# Side-chain swaps in a minibinder against a YbjN domain-containing protein

The surface this binder covers runs across several β-strands, past a loop bearing an arginine, and onto the C-terminal helix and tail of the target, a YbjN domain-containing protein from Pseudomonadota. The 90-residue minibinder lays two helices over it. All structures and binding effects here come from computation, with none measured.

Target sequence: MDSSDFIQVSDLRSLDKAIRKLGIEAIEGVENGVPVLTVTIGRTLFMATIHNQCLKLMYRLRESDQPGGVDFSNKWNMYNFMGTLIPFTDGYAMKHETLVSNGIVAGNLKDTLTCFAQSISKFQNEWFTLTT

Starting binder: SKKERKKKALEIINRAMDEALEWASEEAGNKEEYIRLYKVIHEGIQGVKIPLKKKIKNGKKIKLDEDLKKSIVEELKKKVRKFREEYLKQ

The two are predicted to dock like this:
């Protein structure tokens, strides 16, 4: 697959095929009863799916006694290009959504996945440092 | 300094995770099993991070050395082996 190739990713099956052609590890899974792809890159694991003609990426950190900080999330979202951080009472979620209704360039799909993984890693490191 | 100890602890955790993932890639019989073992390691490393964070935050004296990394790797391997035993019985 050439990085300049234009590809259709309209459903989970076509997304799975595209991710595999990019050499990225993924398997089908289920999250809250919804089929997703579990994607692994480096030390990160996140979910990917197609919903409402959007590629949706989601990472979840659950720590039952450590609520997510609104101030930390606001600062993250001000200074970080990839990944919107959402605080919950038991941690955080990070998400990224992009329209793919008319397809996507293969290199942009790869870059989106790898940049999201890099943001997860950066978040994990910053959160560890802040809470230690 | 406390900043240096936090950085060293994070480096040890990351190196331990890398080593455990490399080992799991060699143990898995296929890519699907590898990703499931990966998930076990990813969840297991959180259980290591939390108590280590508490020790550093409370100023407890811990050795951030190769022996700590090895103990973390062995803990992760143990979790993977337990998972594989249950998975293969199905």
């Amino acid at each position: 697959m050439d990085s300049s190739d234009f590809i259709q990713v309209s459903d989970l099956r076509s997304l799975d095929k595209a991710i595999r052609k990019l050499g990225i590890e993924a398997i089908e899974g289920v999250e809250n009863g919804v089929p997703v792809l579990t994607v692994t890159i480096g030390r990160t694991l996140f979910m990917a799916t197609i919903h409402n003609q959007c590629l949706k990426l989601m990472y979840r950190l659950r720590e039952s006694d450590q609520p997510g900080g609104v101030d930390f999330s606001n600062k993250w979202n001000m200074y970080n290009f990839m990944g919107t951080l959402i605080p919950f009472t038991d941690g955080y979620a990070m998400k990224h959504e992009t329209l793919v209704s008319n397809g996507i360039v293969a290199g942009n799909l790869k870059d989106t996945l790898t940049c999201f993984a890099q943001s997860i890693s950066k978040f994990q490191n910053e959160w560890f440092t802040l809470t230690t | 300094s406390k900043k240096e100890r936090k950085k060293k602890a994070l480096e040890i955790i990351n190196r331990a995770m890398d080593e455990a993932l490399e080992w799991a890639s060699e143990e898995a019989g296929n890519k699907e099993e590898y990703i499931r073992l990966y998930k076990v390691i990813h969840e297991g490393i959180q259980g290591v991070k939390i108590p280590l964070k508490k020790k550093i935050k409370n100023g407890k004296k811990i050795k951030l050395d190769e022996d700590l990394k090895k103990s973390i790797v062995e803990e992760l391997k143990k979790k993977v082996r337990k998972f594989r035993e249950e998975y293969l019985k199905q």

Each variant is built on the best design so far, the incumbent, and every swap is in the binder.

## K31→P

Binder K31, in helix 2, rests against target E25. Swapping it for proline leaves the predicted hold on the target about as it was. P31 only grazes E25, suggesting that this lysine contact is dispensable here. The starting design remains the incumbent.

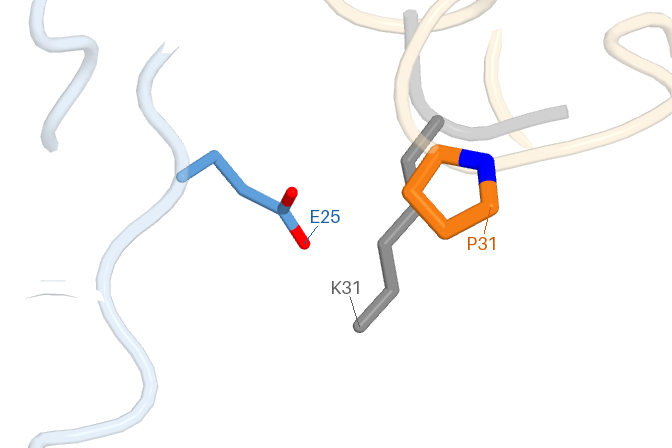
K31→P beside target E25, with the old side chain gray, the new one orange and target residues blue. In every panel, a dashed line is a polar contact in that particular model; some don't hold up in repeat predictions, and the text doesn't count them.

## N14→G, K31→A and E32→A

Binder N14 lies against target R43 and makes a backbone hydrogen bond with it, while K31 and E32 touch target E25 and I27, respectively. This set is predicted to underperform the incumbent by a wide margin. No reliable pose emerges. Glycine may destabilize helix 1, but the three effects can't be separated.

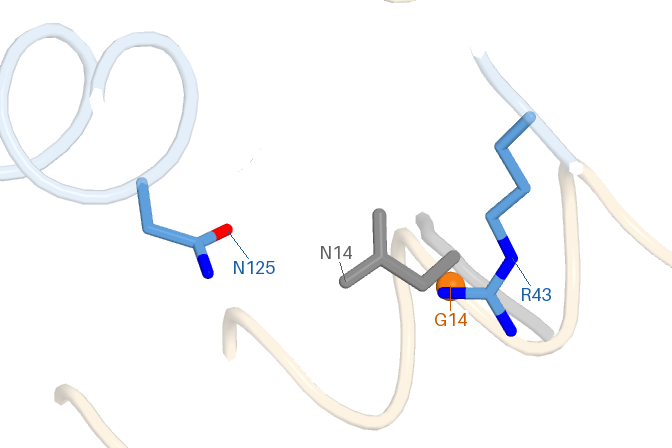
N14→G with target R43 and N125.

## N14→K

Now take N14→K alone, changing the same neighbor of target R43. It badly hurts predicted binding, and the binder has no dependable placement. Position 14 evidently matters by itself, perhaps because a compact, neutral amide fits beside arginine where a long cation would be repelled.

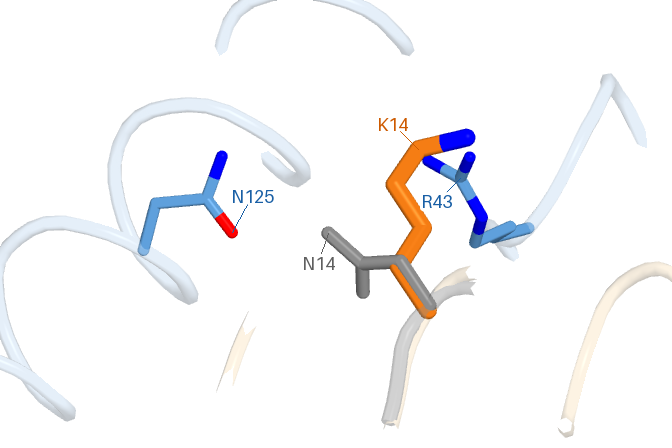
N14→K overlaid on the earlier pose, near target R43 and N125.

## L10→M, N14→T and D18→G

Binder L10 sits against target N125 and F128, while N14 touches target R43 and D18 forms a salt bridge with it. For modelled binding, the combination is very harmful, leaving the pose uncertain. Glycine cannot keep that bridge, a plausible cost, though either other swap could contribute.

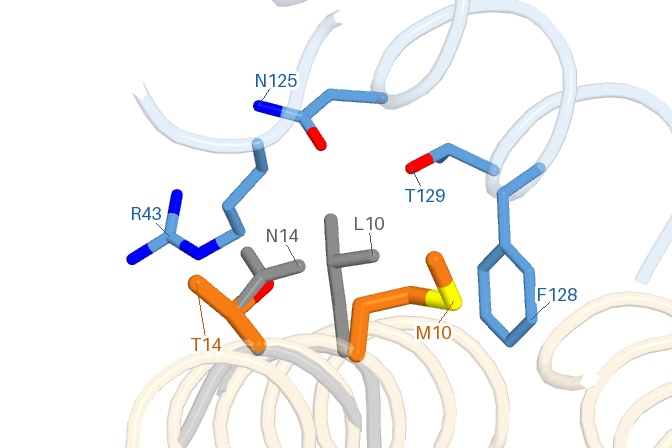
L10→M and N14→T overlaid on the earlier pose, with target R43, N125, F128 and T129.

## M17→Q, D18→Y and K49→W

Binder M17 and D18 both engage target R43, and K49 leans on target F128. Following these swaps, the binder is expected to bind far less tightly. There is no trustworthy pose to inspect. Losing the acid beside R43 and forcing in bulky rings are both possible causes.

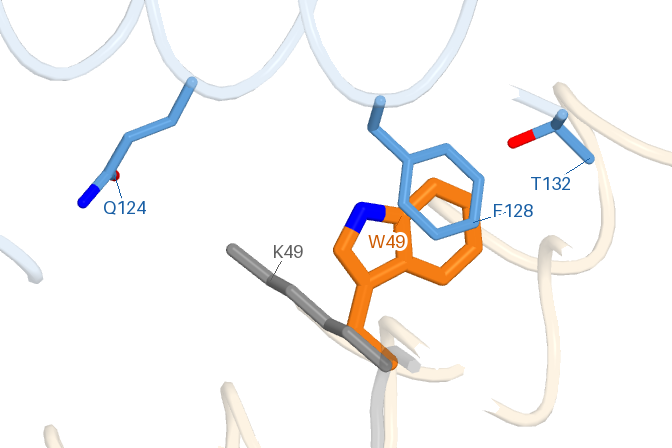
K49→W overlaid on the earlier pose, with target Q124, F128 and T132.

## D18→N, Y38→P and K53→L

Binder D18 pairs with target R43. Y38 covers target T40 and G42 through L45, with hydrogen bonds to the backbone, and K53 forms a salt bridge with target E63 while contacting F128, T131 and T132. The swaps leave the predicted hold much looser, with no clear pose. Both salt bridges become impossible and proline probably distorts helix 2, so no single swap can be blamed.

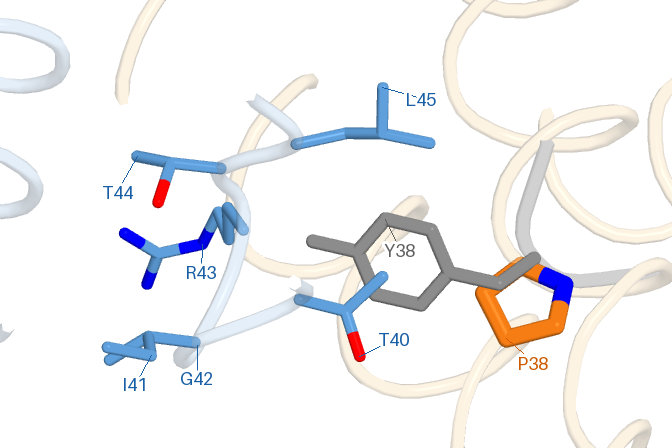
Y38→P overlaid on the earlier pose, with target T40 through L45.

## L10→T

This variant changes only binder L10, which touches target N125 and F128. It underperforms the incumbent in the prediction, and its placement is unresolved. Threonine is shorter, more polar and less suited to a helix, so it likely covers the phenyl ring poorly.

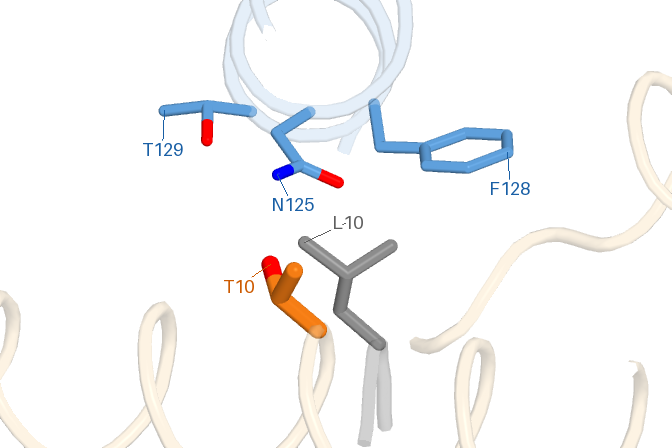
L10→T with target N125, F128 and T129.

## I50→Y

Consider I50→Y, at a helix 2 position that scarcely reaches target E63. It helps predicted binding greatly. Y50 lies against target E63 and W127 and hydrogen-bonds to D65, so the likely gain is a ring that spans the gap with a hydroxyl suited to the acidic loop. Elsewhere, binder K49 gains a hydrogen bond to target Q124, and K6 settles against target F128 and T129, while some contacts with the target's tail go. This variant becomes the incumbent.

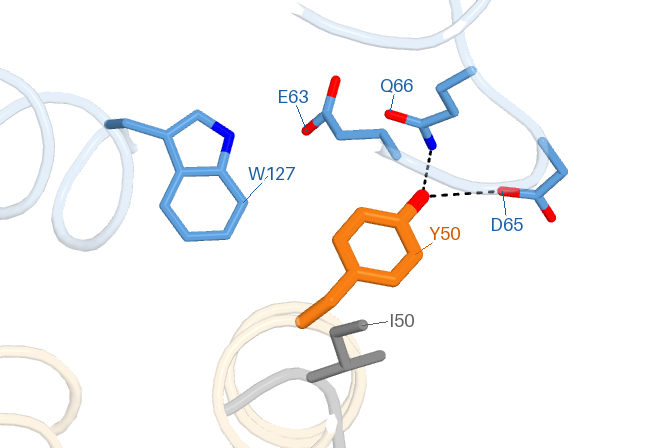
I50→Y with target E63, D65, Q66 and W127.

## K49→H

Binder K49 now hydrogen-bonds to target Q124 and lies along W127 and F128. Histidine here is harmful to computed binding. H49 keeps both aromatic contacts but loses the bond, and a new one from binder Q46 to the backbone of target R60 apparently doesn't compensate. A flexible chain may fit these rings better than a rigid imidazole.

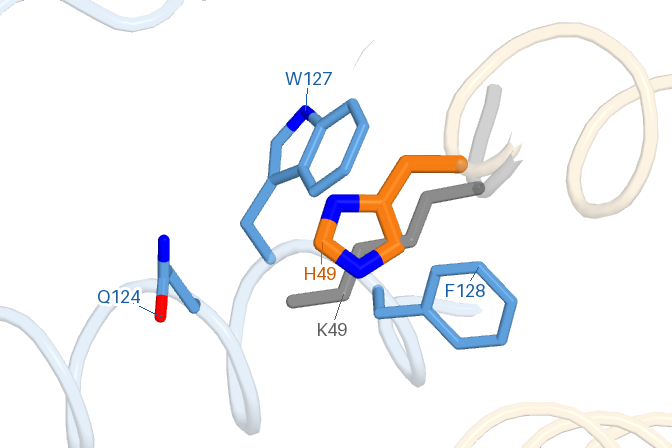
K49→H with target Q124, W127 and F128.

## K6→L

Binder K6, in helix 1, touches target F128 and T129 and hydrogen-bonds to the backbone of L130. With leucine there, the binder is expected to bind more tightly. L6 gives up the bond but keeps both packing partners, probably offering them a better nonpolar fit with no charge to bury. K6→L joins I50→Y in the incumbent.

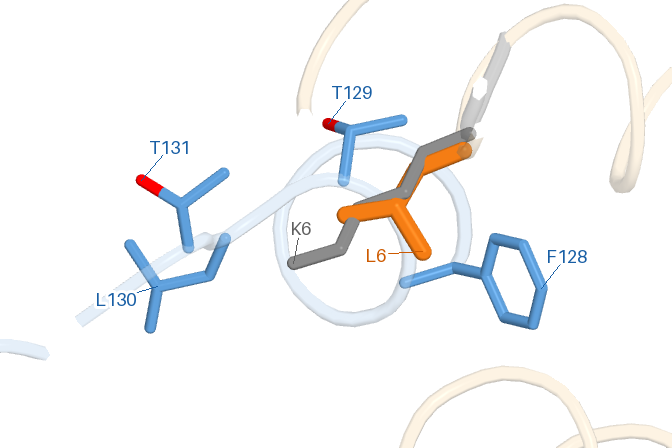
K6→L with target F128 through T131.

## K31→A

In the incumbent, K31 only brushes target E25. Alanine leaves the modelled hold looser. A31 has no lasting target contact, and binder K49 loses touch with target W127. Since proline is tolerated here in the starting design, lost charge alone is a poor explanation, and the cause stays unclear.

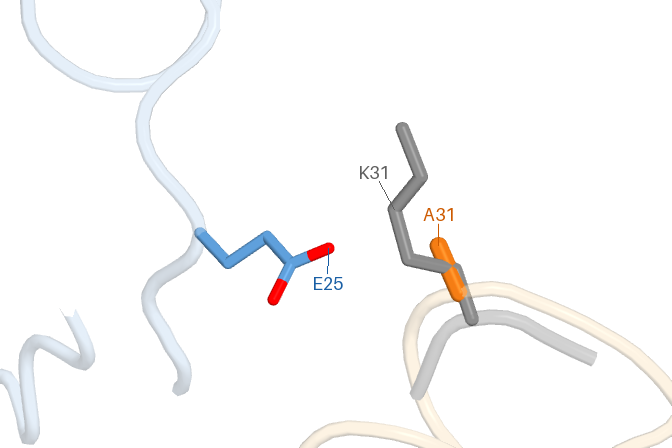
K31→A beside target E25.

## L6→I

Binder L6, resting on target F128 and T129, becomes its isomer isoleucine. The variant is predicted to fall far short of the incumbent. I6 touches the same residues, but binder A9 loses target F128, and binder K49 loses target Q124 and W127. Branching next to the backbone may shift how the target's helix seats against the binder.

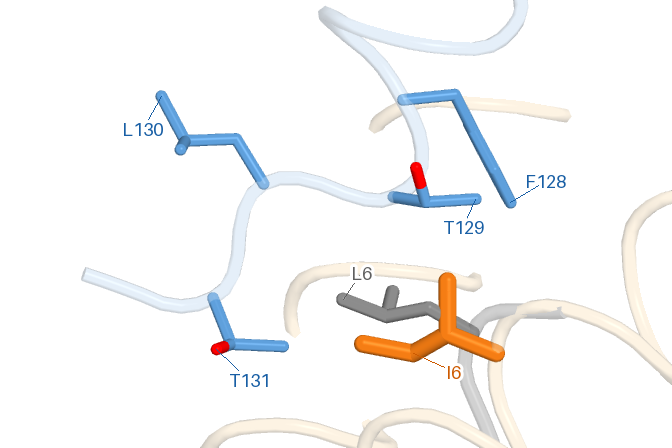
L6→I with target F128 through T131.

## K53→R

Next is K53→R, where the lysine lies against target W127 and F128 and hydrogen-bonds to their backbones and that of L130. It makes little difference to predicted binding. R53 keeps all but the L130 bond, while binder K49 slips off target W127. Either long cation seems able to serve the carbonyls at this helix end, and the incumbent keeps K53.

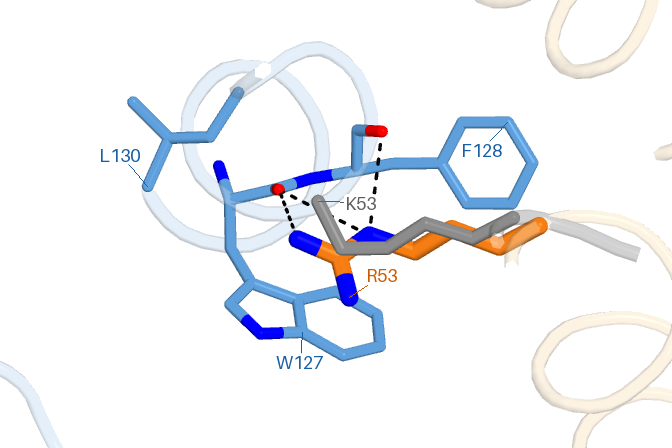
K53→R with target W127, F128 and L130.

## K2→L, K31→T and K49→M

Binder K2 and K31 just skim target T131 and E25, respectively, while K49 contacts target Q124, W127 and F128. For computed binding, the set is roughly neutral. L2 now meets target T131, T31 has no stable partner, and M49 keeps the aromatic contacts without the Q124 bond. Binder Q46 gains hydrogen bonds to target Y59 and the R60 backbone. Gains and losses may cancel, and the incumbent stays.

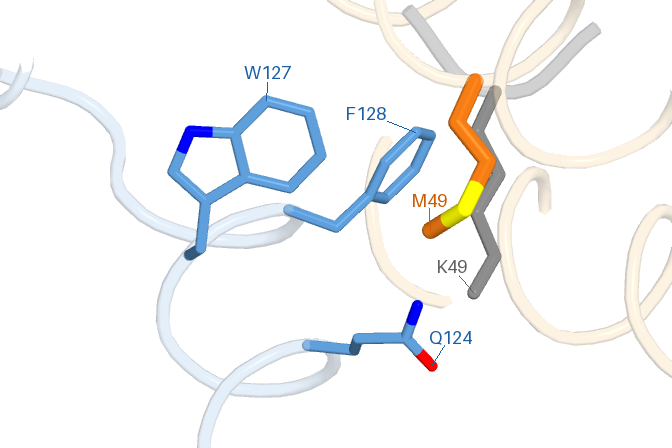
K49→M with target Q124, W127 and F128.

## S25→R, Y38→H and K49→M

Binder S25 has no consistent target contact, Y38 hydrogen-bonds to the backbone of target G42 and T44, and K49 contacts target Q124, W127 and F128. Following these swaps, the binder is predicted to bind more tightly.

Binder R25 forms a salt bridge with target E25. H38 sits against target T40, R43 and L45 and bonds to the R43 backbone, while M49 stays on target W127 and F128. Binder L21, H42 and Q46 also pick up target R43, Y59 and R60, respectively. The new charge pair and a smaller ring that lets the helices settle could both help, but no swap is isolated. All three enter the incumbent.

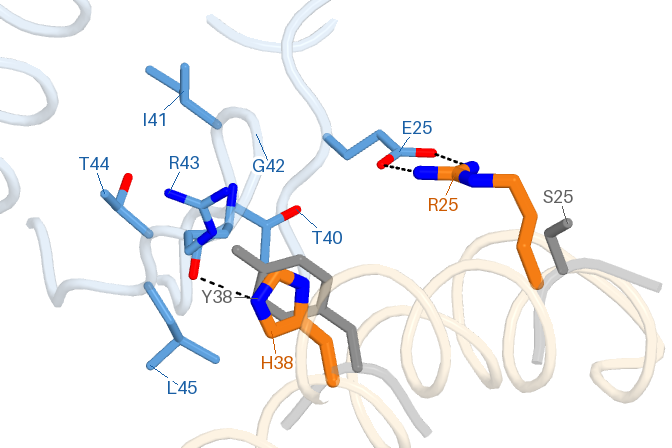
Y38→H and S25→R with target E25 and T40 through L45.

## K31→T

Binder K31 still makes only glancing contact with target E25. Threonine leaves the predicted hold essentially unchanged. T31 does rest against E25, but that contact apparently adds little, and the swap isn't kept.

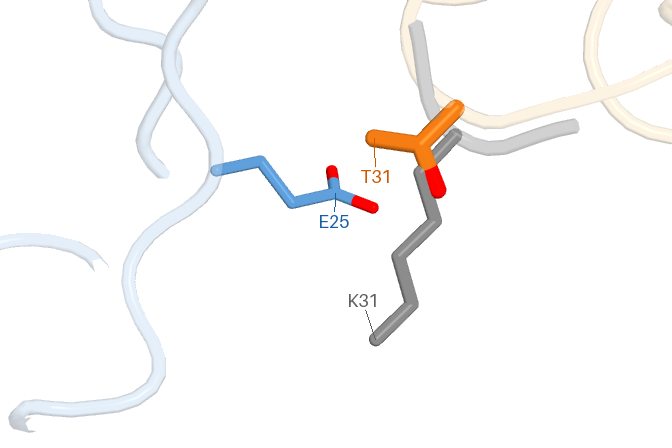
K31→T beside target E25.

## M17→K

Binder M17 lies alongside target R43. The lysine variant about matches the incumbent in the prediction. K17 keeps the packing and bonds to the R43 backbone, while binder H38 loses its own bond there, which may amount to an even trade. New contacts from binder K39 and K54 to target E31 and D65 bring no clear gain, so M17 stays.

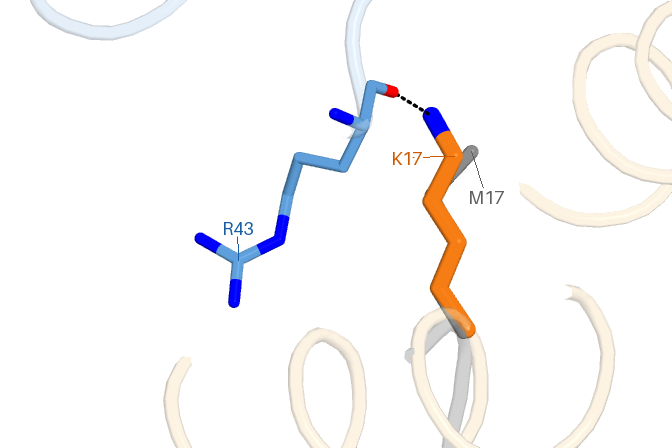
M17→K beside target R43.

## The final design and what the target wants

The best design carries K6→L, S25→R, Y38→H, K49→M and I50→Y. It is predicted to bind far better than the start, with a confidently modelled interface.

Final binder: SKKERLKKALEIINRAMDEALEWAREEAGNKEEYIRLHKVIHEGIQGVMYPLKKKIKNGKKIKLDEDLKKSIVEELKKKVRKFREEYLKQ

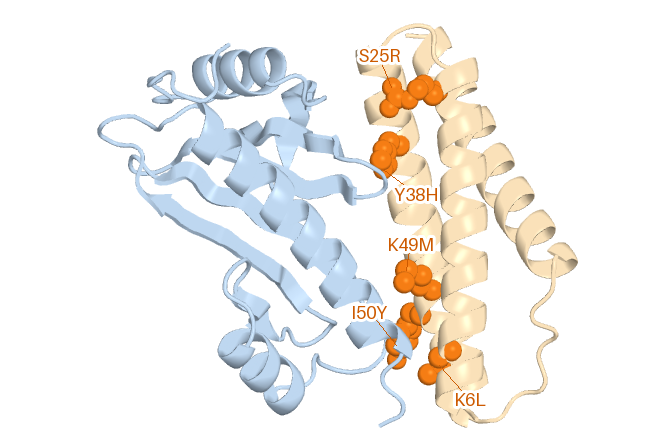
The final complex, with the target pale blue, the binder pale orange and side chains that differ from the start as orange spheres.

The predictions favor nonpolar cover for target W127 and F128, supplied by binder L6, A9, L10, I13 and a flexible chain at 49. Nearby, they favor tyrosine at binder position 50, reaching target W127 and the acidic E63 and D65, and accept lysine or arginine at 53. Tyrosine at 50 and leucine at 6 are the gains traceable to single swaps.

Around target R43, the modelled interface relies on binder N14, the acid D18, L21 and a long chain at 17. Over the strands, it uses binder I35, H42 and a hydrogen-bonding ring at 38, with R25 facing target E25. R25, H38 and M49 are supported only as a group.

The predictions argue against isoleucine at binder position 6, threonine at 10, lysine at 14 and histidine at 49. Position 31 tolerates proline or threonine, yet alanine sets it back. Every variant that removes D18 also fares badly, though always alongside other swaps, so keeping that acid is the cautious choice.